The target is a DUF3224 domain-containing protein from an Acidobacteriota bacterium, possibly just one domain of it.

Target sequence: MISVSGSFRGSIRAQSAIVLPDQPNHSVSIAEITGIQKSSDENWNNATCTYWAIAEIAGNSGTQRGYYSNEHGAAGREYGDYEGKISIVNGQVIVEGTWACTRGTEKFHGLSARGTFRTRLASPTEVEVSWEGTYELAAKAQAG

Starting minibinder: MKKKKRYKVRIKIYYRDDDGDKKELFVYDFDNASPDELKRLLNFFQDLKKNIAGNDDIEVEMEIKEYEEEE

Backbone model:
Amino acid sequence: MISVSGSFRGSIRAQSAIVLPDQPNHSVSIAEITGIQKSSDENWNNATCTYWAIAEIAGNSGTQRGYYSNEHGAAGREYGDYEGKISIVNGQVIVEGTWACTRGTEKFHGLSARGTFRTRLASPTEVEVSWEGTYELAAKAQAG
Amino acid sequence: MKKKKRYKVRIKIYYRDDDGDKKELFVYDFDNASPDELKRLLNFFQDLKKNIAGNDDIEVEMEIKEYEEEE
Repeated sequence: MISVSGSFRGSIRAQSAIVLPDQPNHSVSIAEITGIQKSSDENWNNATCTYWAIAEIAGNSGTQRGYYSNEHGAAGREYGDYEGKISIVNGQVIVEGTWACTRGTEKFHGLSARGTFRTRLASPTEVEVSWEGTYELAAKAQAG
Repeated sequence: MKKKKRYKVRIKIYYRDDDGDKKELFVYDFDNASPDELKRLLNFFQDLKKNIAGNDDIEVEMEIKEYEEEE
């Protein structure tokens, strides 16, 4: 397993939300976010990330779950899911949680990857995401 | 006595893993929605479908059951 970290600034491309009437201050939203990965690891740097974030908030806290993809051009794609907790700290919306690869294509076929992330809402339309974890490519594992 | 229409609504967002099992990303149940609340949930569901249109793995479902309630 190889240690890896990265970050990206994501743009919220589409967003839908509804205030749920079952509890005070209860809402659910979905957002499509896209950004370009920054990483010192060449396998992850410059990948185009798109993810769909489903946020459920009650009061000043909540949960977020999502599904992501990273496009690596000719090298292929890899996908995963994540789960995190939403908190509001000093007026800042923060999400922290875990992510894991679910599948990959081409170079990323058989990818094993997992880790943690932290997201900050930087503006009404932008997020800053940092993440870290470990991975292993199936071709490299088989060869070794 | 007048009767009013009410709705039981379920919304699910999920993907299927390699074994074909559903991996739920979101499940919402609302047992007693008014027509206006149903309309808002339907609009949300349409927006949800648009938001995920670029991803072949994510699936969404909505179930609606209508019933009558006395006022």

All structures and binding changes below are computational predictions, not experimental observations.

The first mutant is D47->H, at a binder helix position that only grazes the target's S16. It ranks worse than the starting design, which stays the parent. The mutant has no reliable bound pose, and such a light original contact does little to explain why.

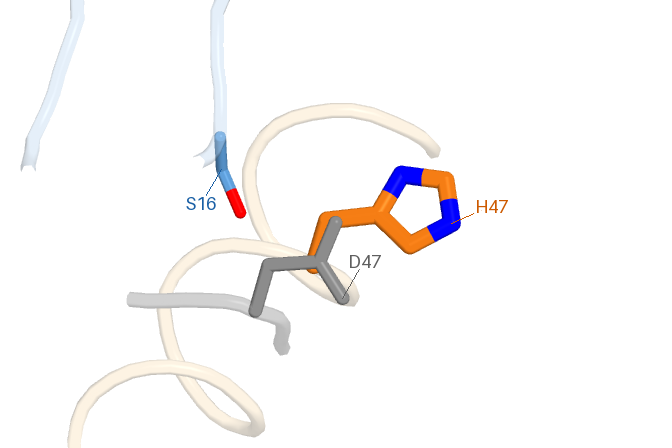
D47->H beside target S16, with the old side chain in gray, the new one in orange and target residues in blue. Throughout, dashed lines are the polar contacts of just the one model drawn; the text follows the consensus of the predictions, so the two can differ.

Next come Y15->W and I52->A together. Y15, on the binder's first strand, lies against target Y67 and D81 and hydrogen-bonds to D81, while helix residue I52 just brushes target I30 and W52. Predicted binding is reduced, and the pair is dropped. The placement of the binder becomes uncertain. Losing the tyrosine hydroxyl could matter, but this mutant cannot separate the two changes.

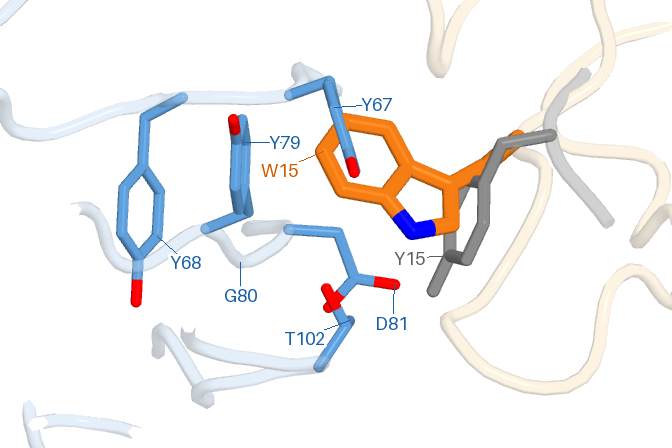
Y15->W overlaid on the parent's pose, near target Y67, Y79, D81 and T102.

L48->V shortens a helix side chain that rests on target I30. This one ranks better and becomes the parent. Valine still reaches I30, so no new contact accounts for the gain. Perhaps the smaller group lets the helix settle more comfortably against the target's sheet.

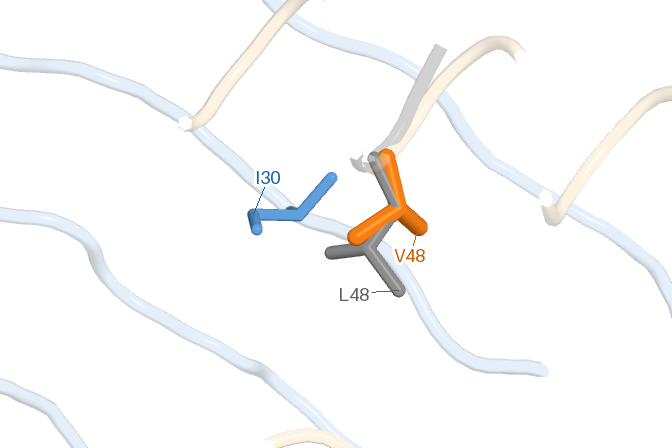
L48->V next to target I30.

In this parent, binder D47 sits against target S16, and the change is D47->T. The mutant ranks far worse and is discarded. Threonine keeps the S16 contact, leaving the loss unexplained. Since histidine also fares poorly, aspartate's charge or shape may matter here.

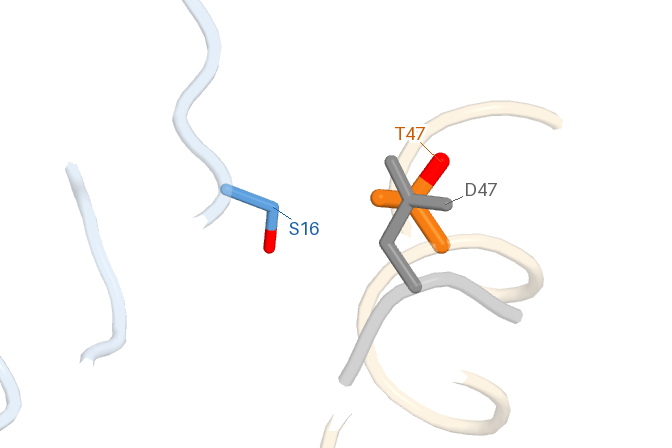
D47->T next to target S16.

Y28->K replaces a tyrosine on the binder's second strand that touches target L20, P21 and D22 and hydrogen-bonds to the D22 backbone. Predicted binding is improved, so K28 is carried forward. The lysine runs along target L20 and V28 and forms a salt bridge with E56. Binder F30 trades P21 and D22 for L20, L41 picks up target I18, and E37 lets go of P21. The charge pair is a plausible source of the gain, though the shifted packing may contribute.

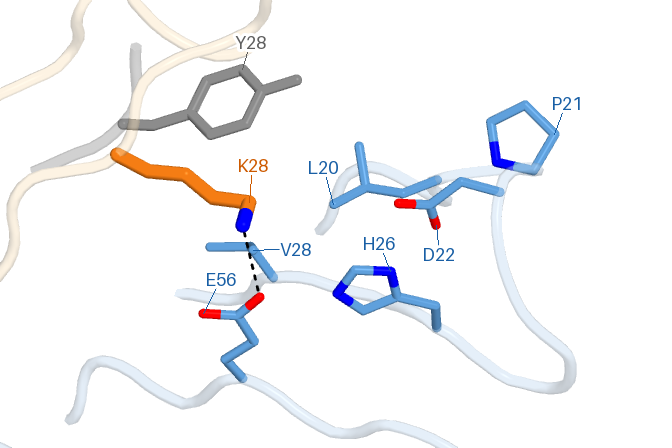
Y28->K among target L20, P21, D22, V28 and E56.

D18->E lengthens an acidic binder loop residue that contacts target R103. Predicted binding is essentially unchanged, and the parent stands. Glutamate meets the same arginine, and its extra reach appears to add nothing.

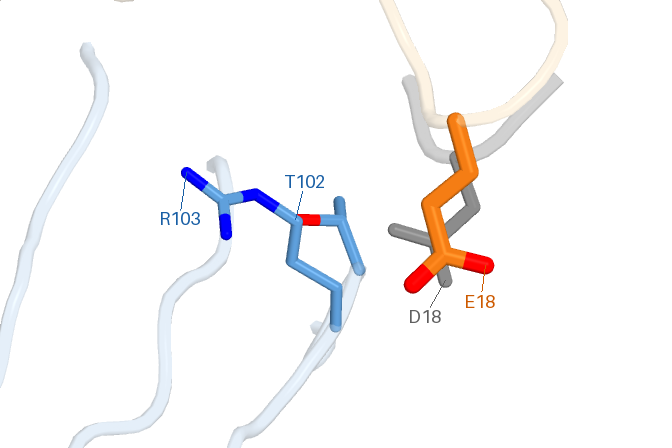
D18->E near target T102 and R103.

Y15->N and F44->R then replace two binder aromatics at once. Y15 touches target Y67, D81 and T102, with its hydrogen bond to D81, and helix residue F44 covers target A17, I18 and V28. The result ranks far worse and is not kept. No dependable binding mode emerges. Asparagine is probably too short to stand in for tyrosine, and arginine brings charge to a hydrophobic patch, but either could be responsible.

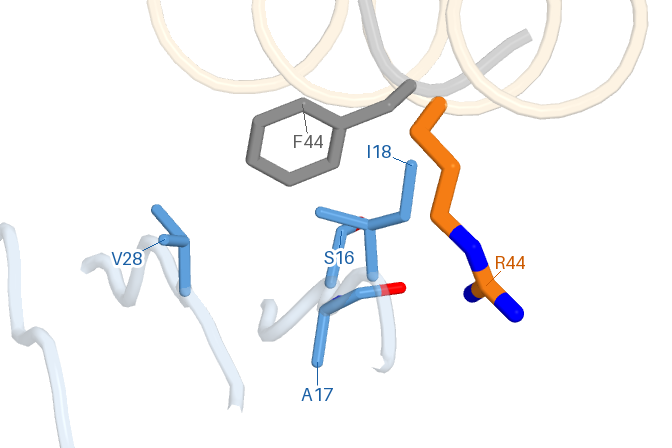
F44->R superimposed on the parent's pose, with target S16, A17, I18 and V28.

D18->N removes the charge from the binder loop residue beside target R103. It ranks about level with the parent, which is retained. Asparagine maintains the contact, suggesting that a negative charge is not needed at this position.

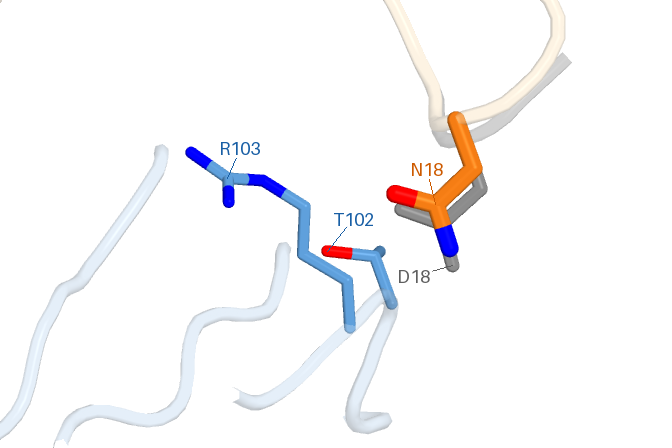
D18->N near target T102 and R103.

L41->V trims a helix residue that leans on target I18. Predicted binding is about the same, so leucine stays. Valine hardly reaches I18, but binder F30 now touches it, which may make up the difference.

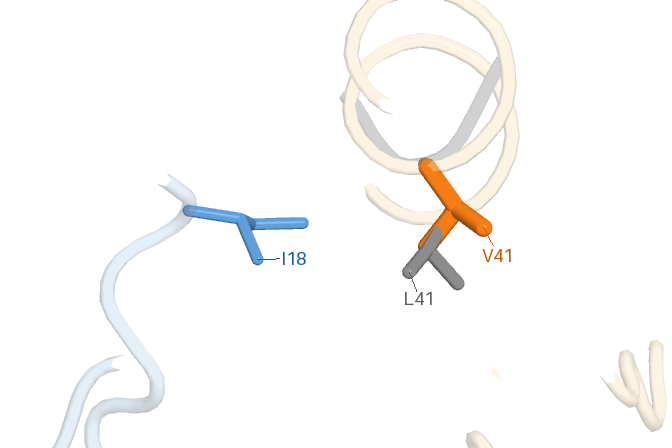
L41->V beside target I18.

On the binder's third strand, I58 nestles against target W52 and Y67, and the change is I58->R. Predicted binding is sharply reduced, and the change is rejected. The complex has no trustworthy pose. A compact hydrophobic group probably suits these two rings much better than a long, charged one.

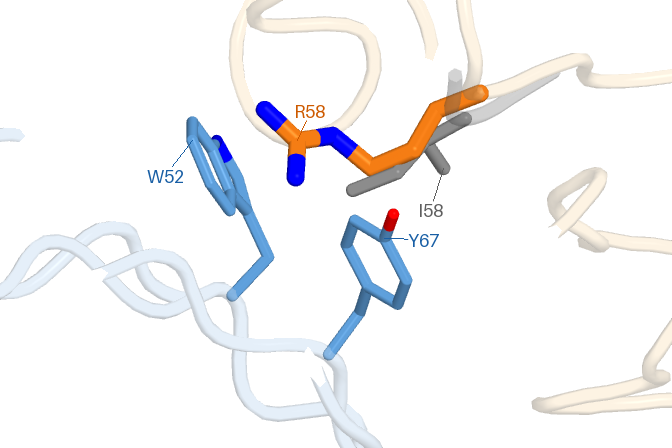
I58->R placed on the parent's pose, beside target W52 and Y67.

F26->I alters a second-strand residue that spans target V28 and I54. The mutant ranks worse, so phenylalanine remains. Isoleucine holds on to I54 but loses V28. Being hydrophobic is apparently not enough, as the ring's breadth seems necessary to cover both.

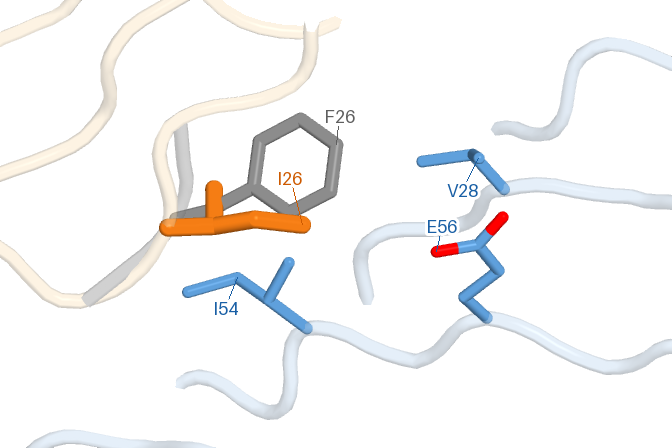
F26->I with target V28, I54 and E56.

Its neighbor in the binder, L25, lies over target I54 and G66. With L25->E, predicted binding is greatly reduced, and the parent is kept. The mutant cannot be placed with confidence. Glycine has no side chain, so it leaves a flat surface for leucine to cover, and burying a carboxylate there, near target D81, is likely costly.

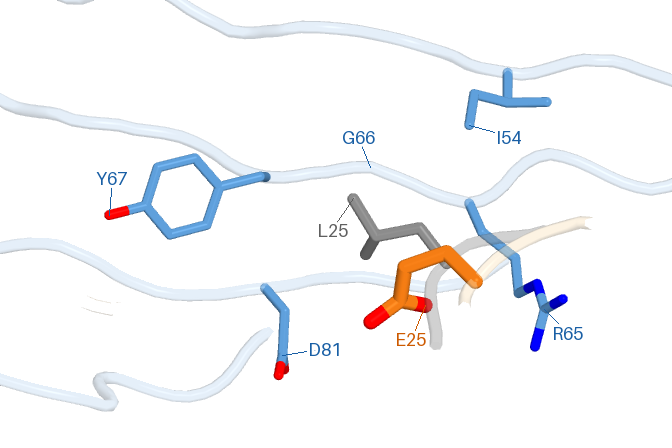
L25->E among target I54, R65, G66, Y67 and D81.

F44->I changes only the helix residue covering target A17, I18 and V28. It ranks far below the parent and is set aside. Again there is no convincing bound arrangement. Isoleucine preserves the nonpolar character, so the ring's size and flat shape probably matter, and a beta-branched residue may also sit less well in the helix.

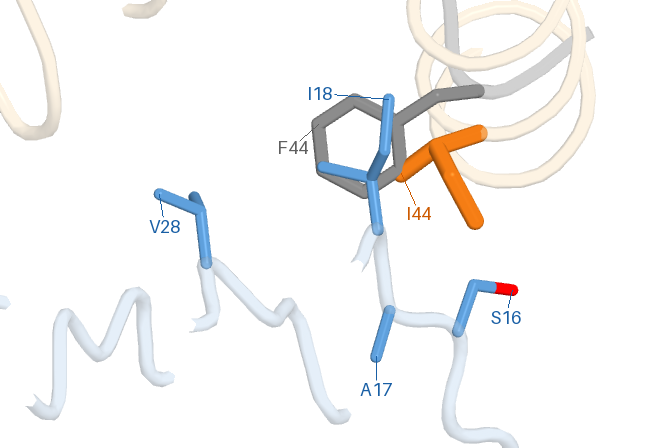
F44->I overlaid on the parent's pose, with target S16, A17, I18 and V28.

L25->Q and L41->Q make two binder leucines polar, the first contacting target I54 and G66 and the second target I18. This pair ranks far worse and goes no further. Q41 still meets I18, and binder F44 gains target S16, but Q25 only skims I54, R65, G66 and D81. Binder Y15 also loses T102 and D81, hydrogen bond included. Together with the glutamate result, this suggests that position 25 needs a hydrophobic group, though Q41 may share the blame.

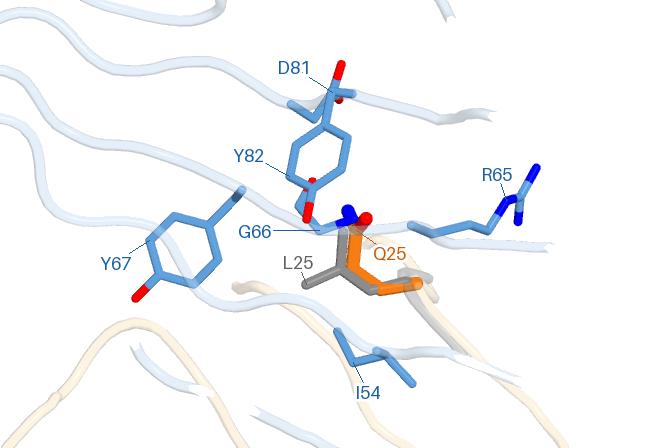
L25->Q near target I54, R65, G66 and D81.

Y15->W is now made alone, replacing the tyrosine that touches target Y67 and T102 and hydrogen-bonds to D81. Predicted binding is strongly reduced, so Y15 stays. Tryptophan contacts target W52, Y67 and Y79, giving up D81 and T102, and the backbone hydrogen bond from binder E24 to target R65 disappears. The extra aromatic contacts apparently cannot replace tyrosine's fit and well-placed hydroxyl.

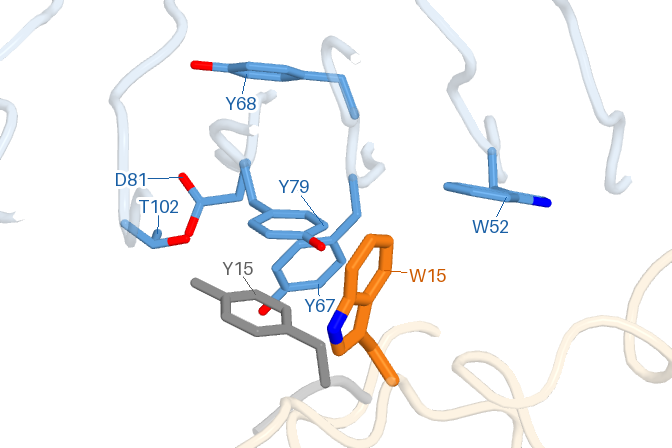
Y15->W among target W52, Y67, Y79, D81 and T102.

D18->E returns, paired with N55->E. Both are in binder loops, with D18 against target R103 and N55 against target W52 and Y67. The mutant ranks better, and both changes enter the parent. Each glutamate keeps its predecessor's partners. Because D18->E alone made no real difference on the same parent, the gain probably comes from E55 or from the combination, although the contacts do not show how.

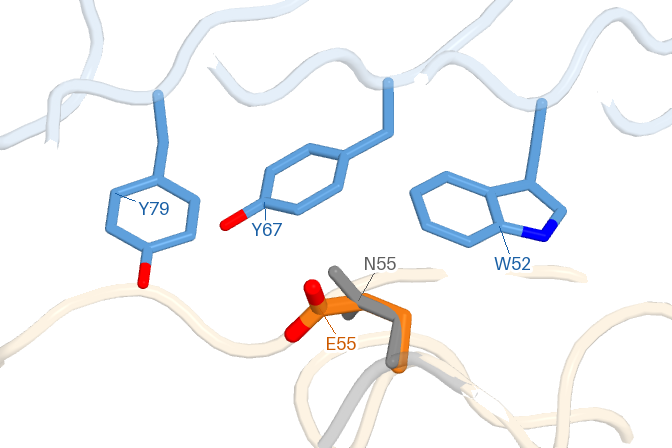
N55->E beside target W52, Y67 and Y79.

L41->F puts a ring at the helix position touching target I18. Predicted binding is reduced, and leucine is retained. F41 still contacts I18, and binder F44 and D47 gain interactions with target S16. However, F44 loses target V28, and binder N51 loses both I30 and its hydrogen bond to the A14 backbone. The added bulk may nudge the helix out of position.

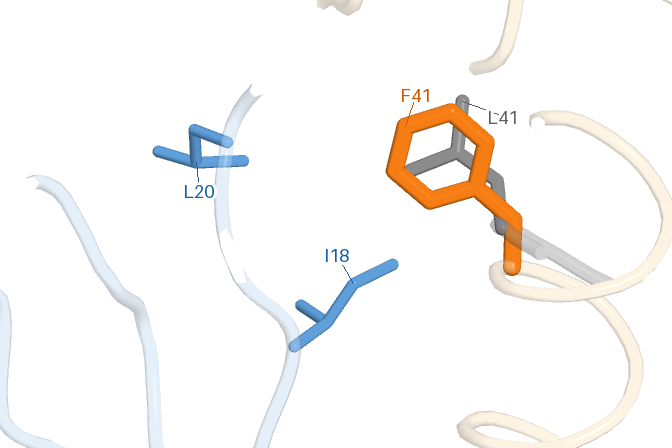
L41->F near target I18 and L20.

N51->I replaces that helix asparagine, which touches target I30 and A31 and hydrogen-bonds to the A14 backbone, while its own backbone bonds to target W52. This mutant ranks better and takes over as parent. Isoleucine gives up the A14 hydrogen bond but fits against A14, Q15 and I30, and the backbone bond to W52 survives. Binder F44 now reaches target S16, and D47 hydrogen-bonds to it. Nonpolar packing here seems to be worth more than the lost polar contact.

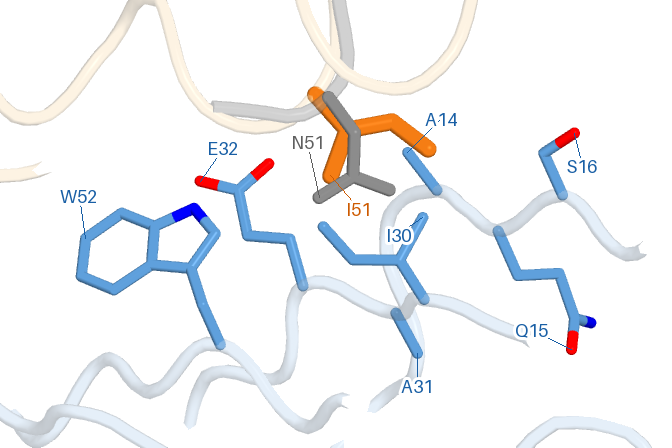
N51->I among target A14, Q15, I30, A31 and W52.

K39->R is combined with D57->N. Binder K39, in the helix, has no consistent target partner, while loop residue D57 contacts and hydrogen-bonds to target Y67 and forms a salt bridge with R103. Predicted binding is effectively unchanged, and neither change is adopted. R39 also stays clear of the target, and N57 keeps the Y67 interactions but loses the salt bridge. That bridge thus looks dispensable, unless R39 compensates indirectly.

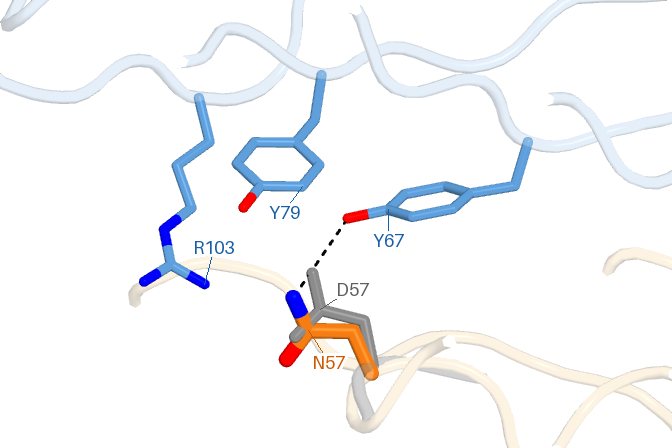
D57->N with target Y67, Y79 and R103.

The best design overall carries L48->V, Y28->K, D18->E, N55->E and N51->I. It ranks far better than the start, and its interface is predicted with confidence.

Final minibinder: MKKKKRYKVRIKIYYRDEDGDKKELFVKDFDNASPDELKRLLNFFQDVKKIIAGEDDIEVEMEIKEYEEEE

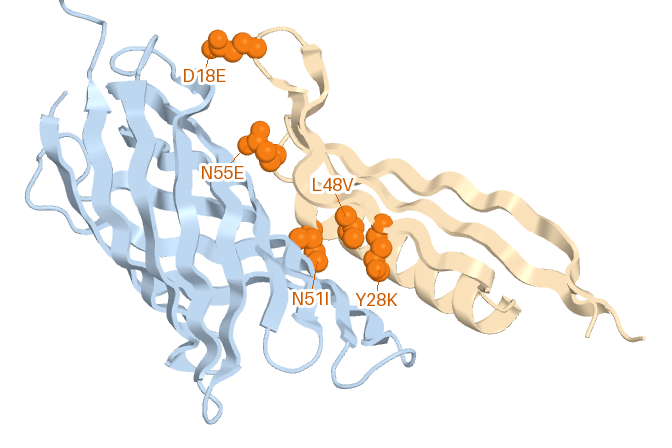
The whole final complex, with the target in pale blue, the binder in pale orange and side chains that differ from the start as orange spheres.

For this target, the predictions favor a binder that covers the exposed sheet with well-fitted hydrophobic side chains. From the binder's strands, that means L25 over target I54 and G66, the F26 ring across V28 and I54, and I58 against W52 and Y67. From its helix, it means an aromatic F44 over target A17, I18 and V28, a compact V48 on I30, and a nonpolar I51 by A14 and I30.

The favored polar contacts are binder Y15 hydrogen-bonding to target D81, K28 pairing with E56, and D47 at S16. Glutamate at binder position 55 also looks helpful, at least alongside E18, while charge near target R103 seems optional. The changes to avoid are charged or polar groups at binder positions 25 and 58, isoleucine in place of the rings at 26 and 44, larger rings at 15 and 41, and histidine or threonine at 47.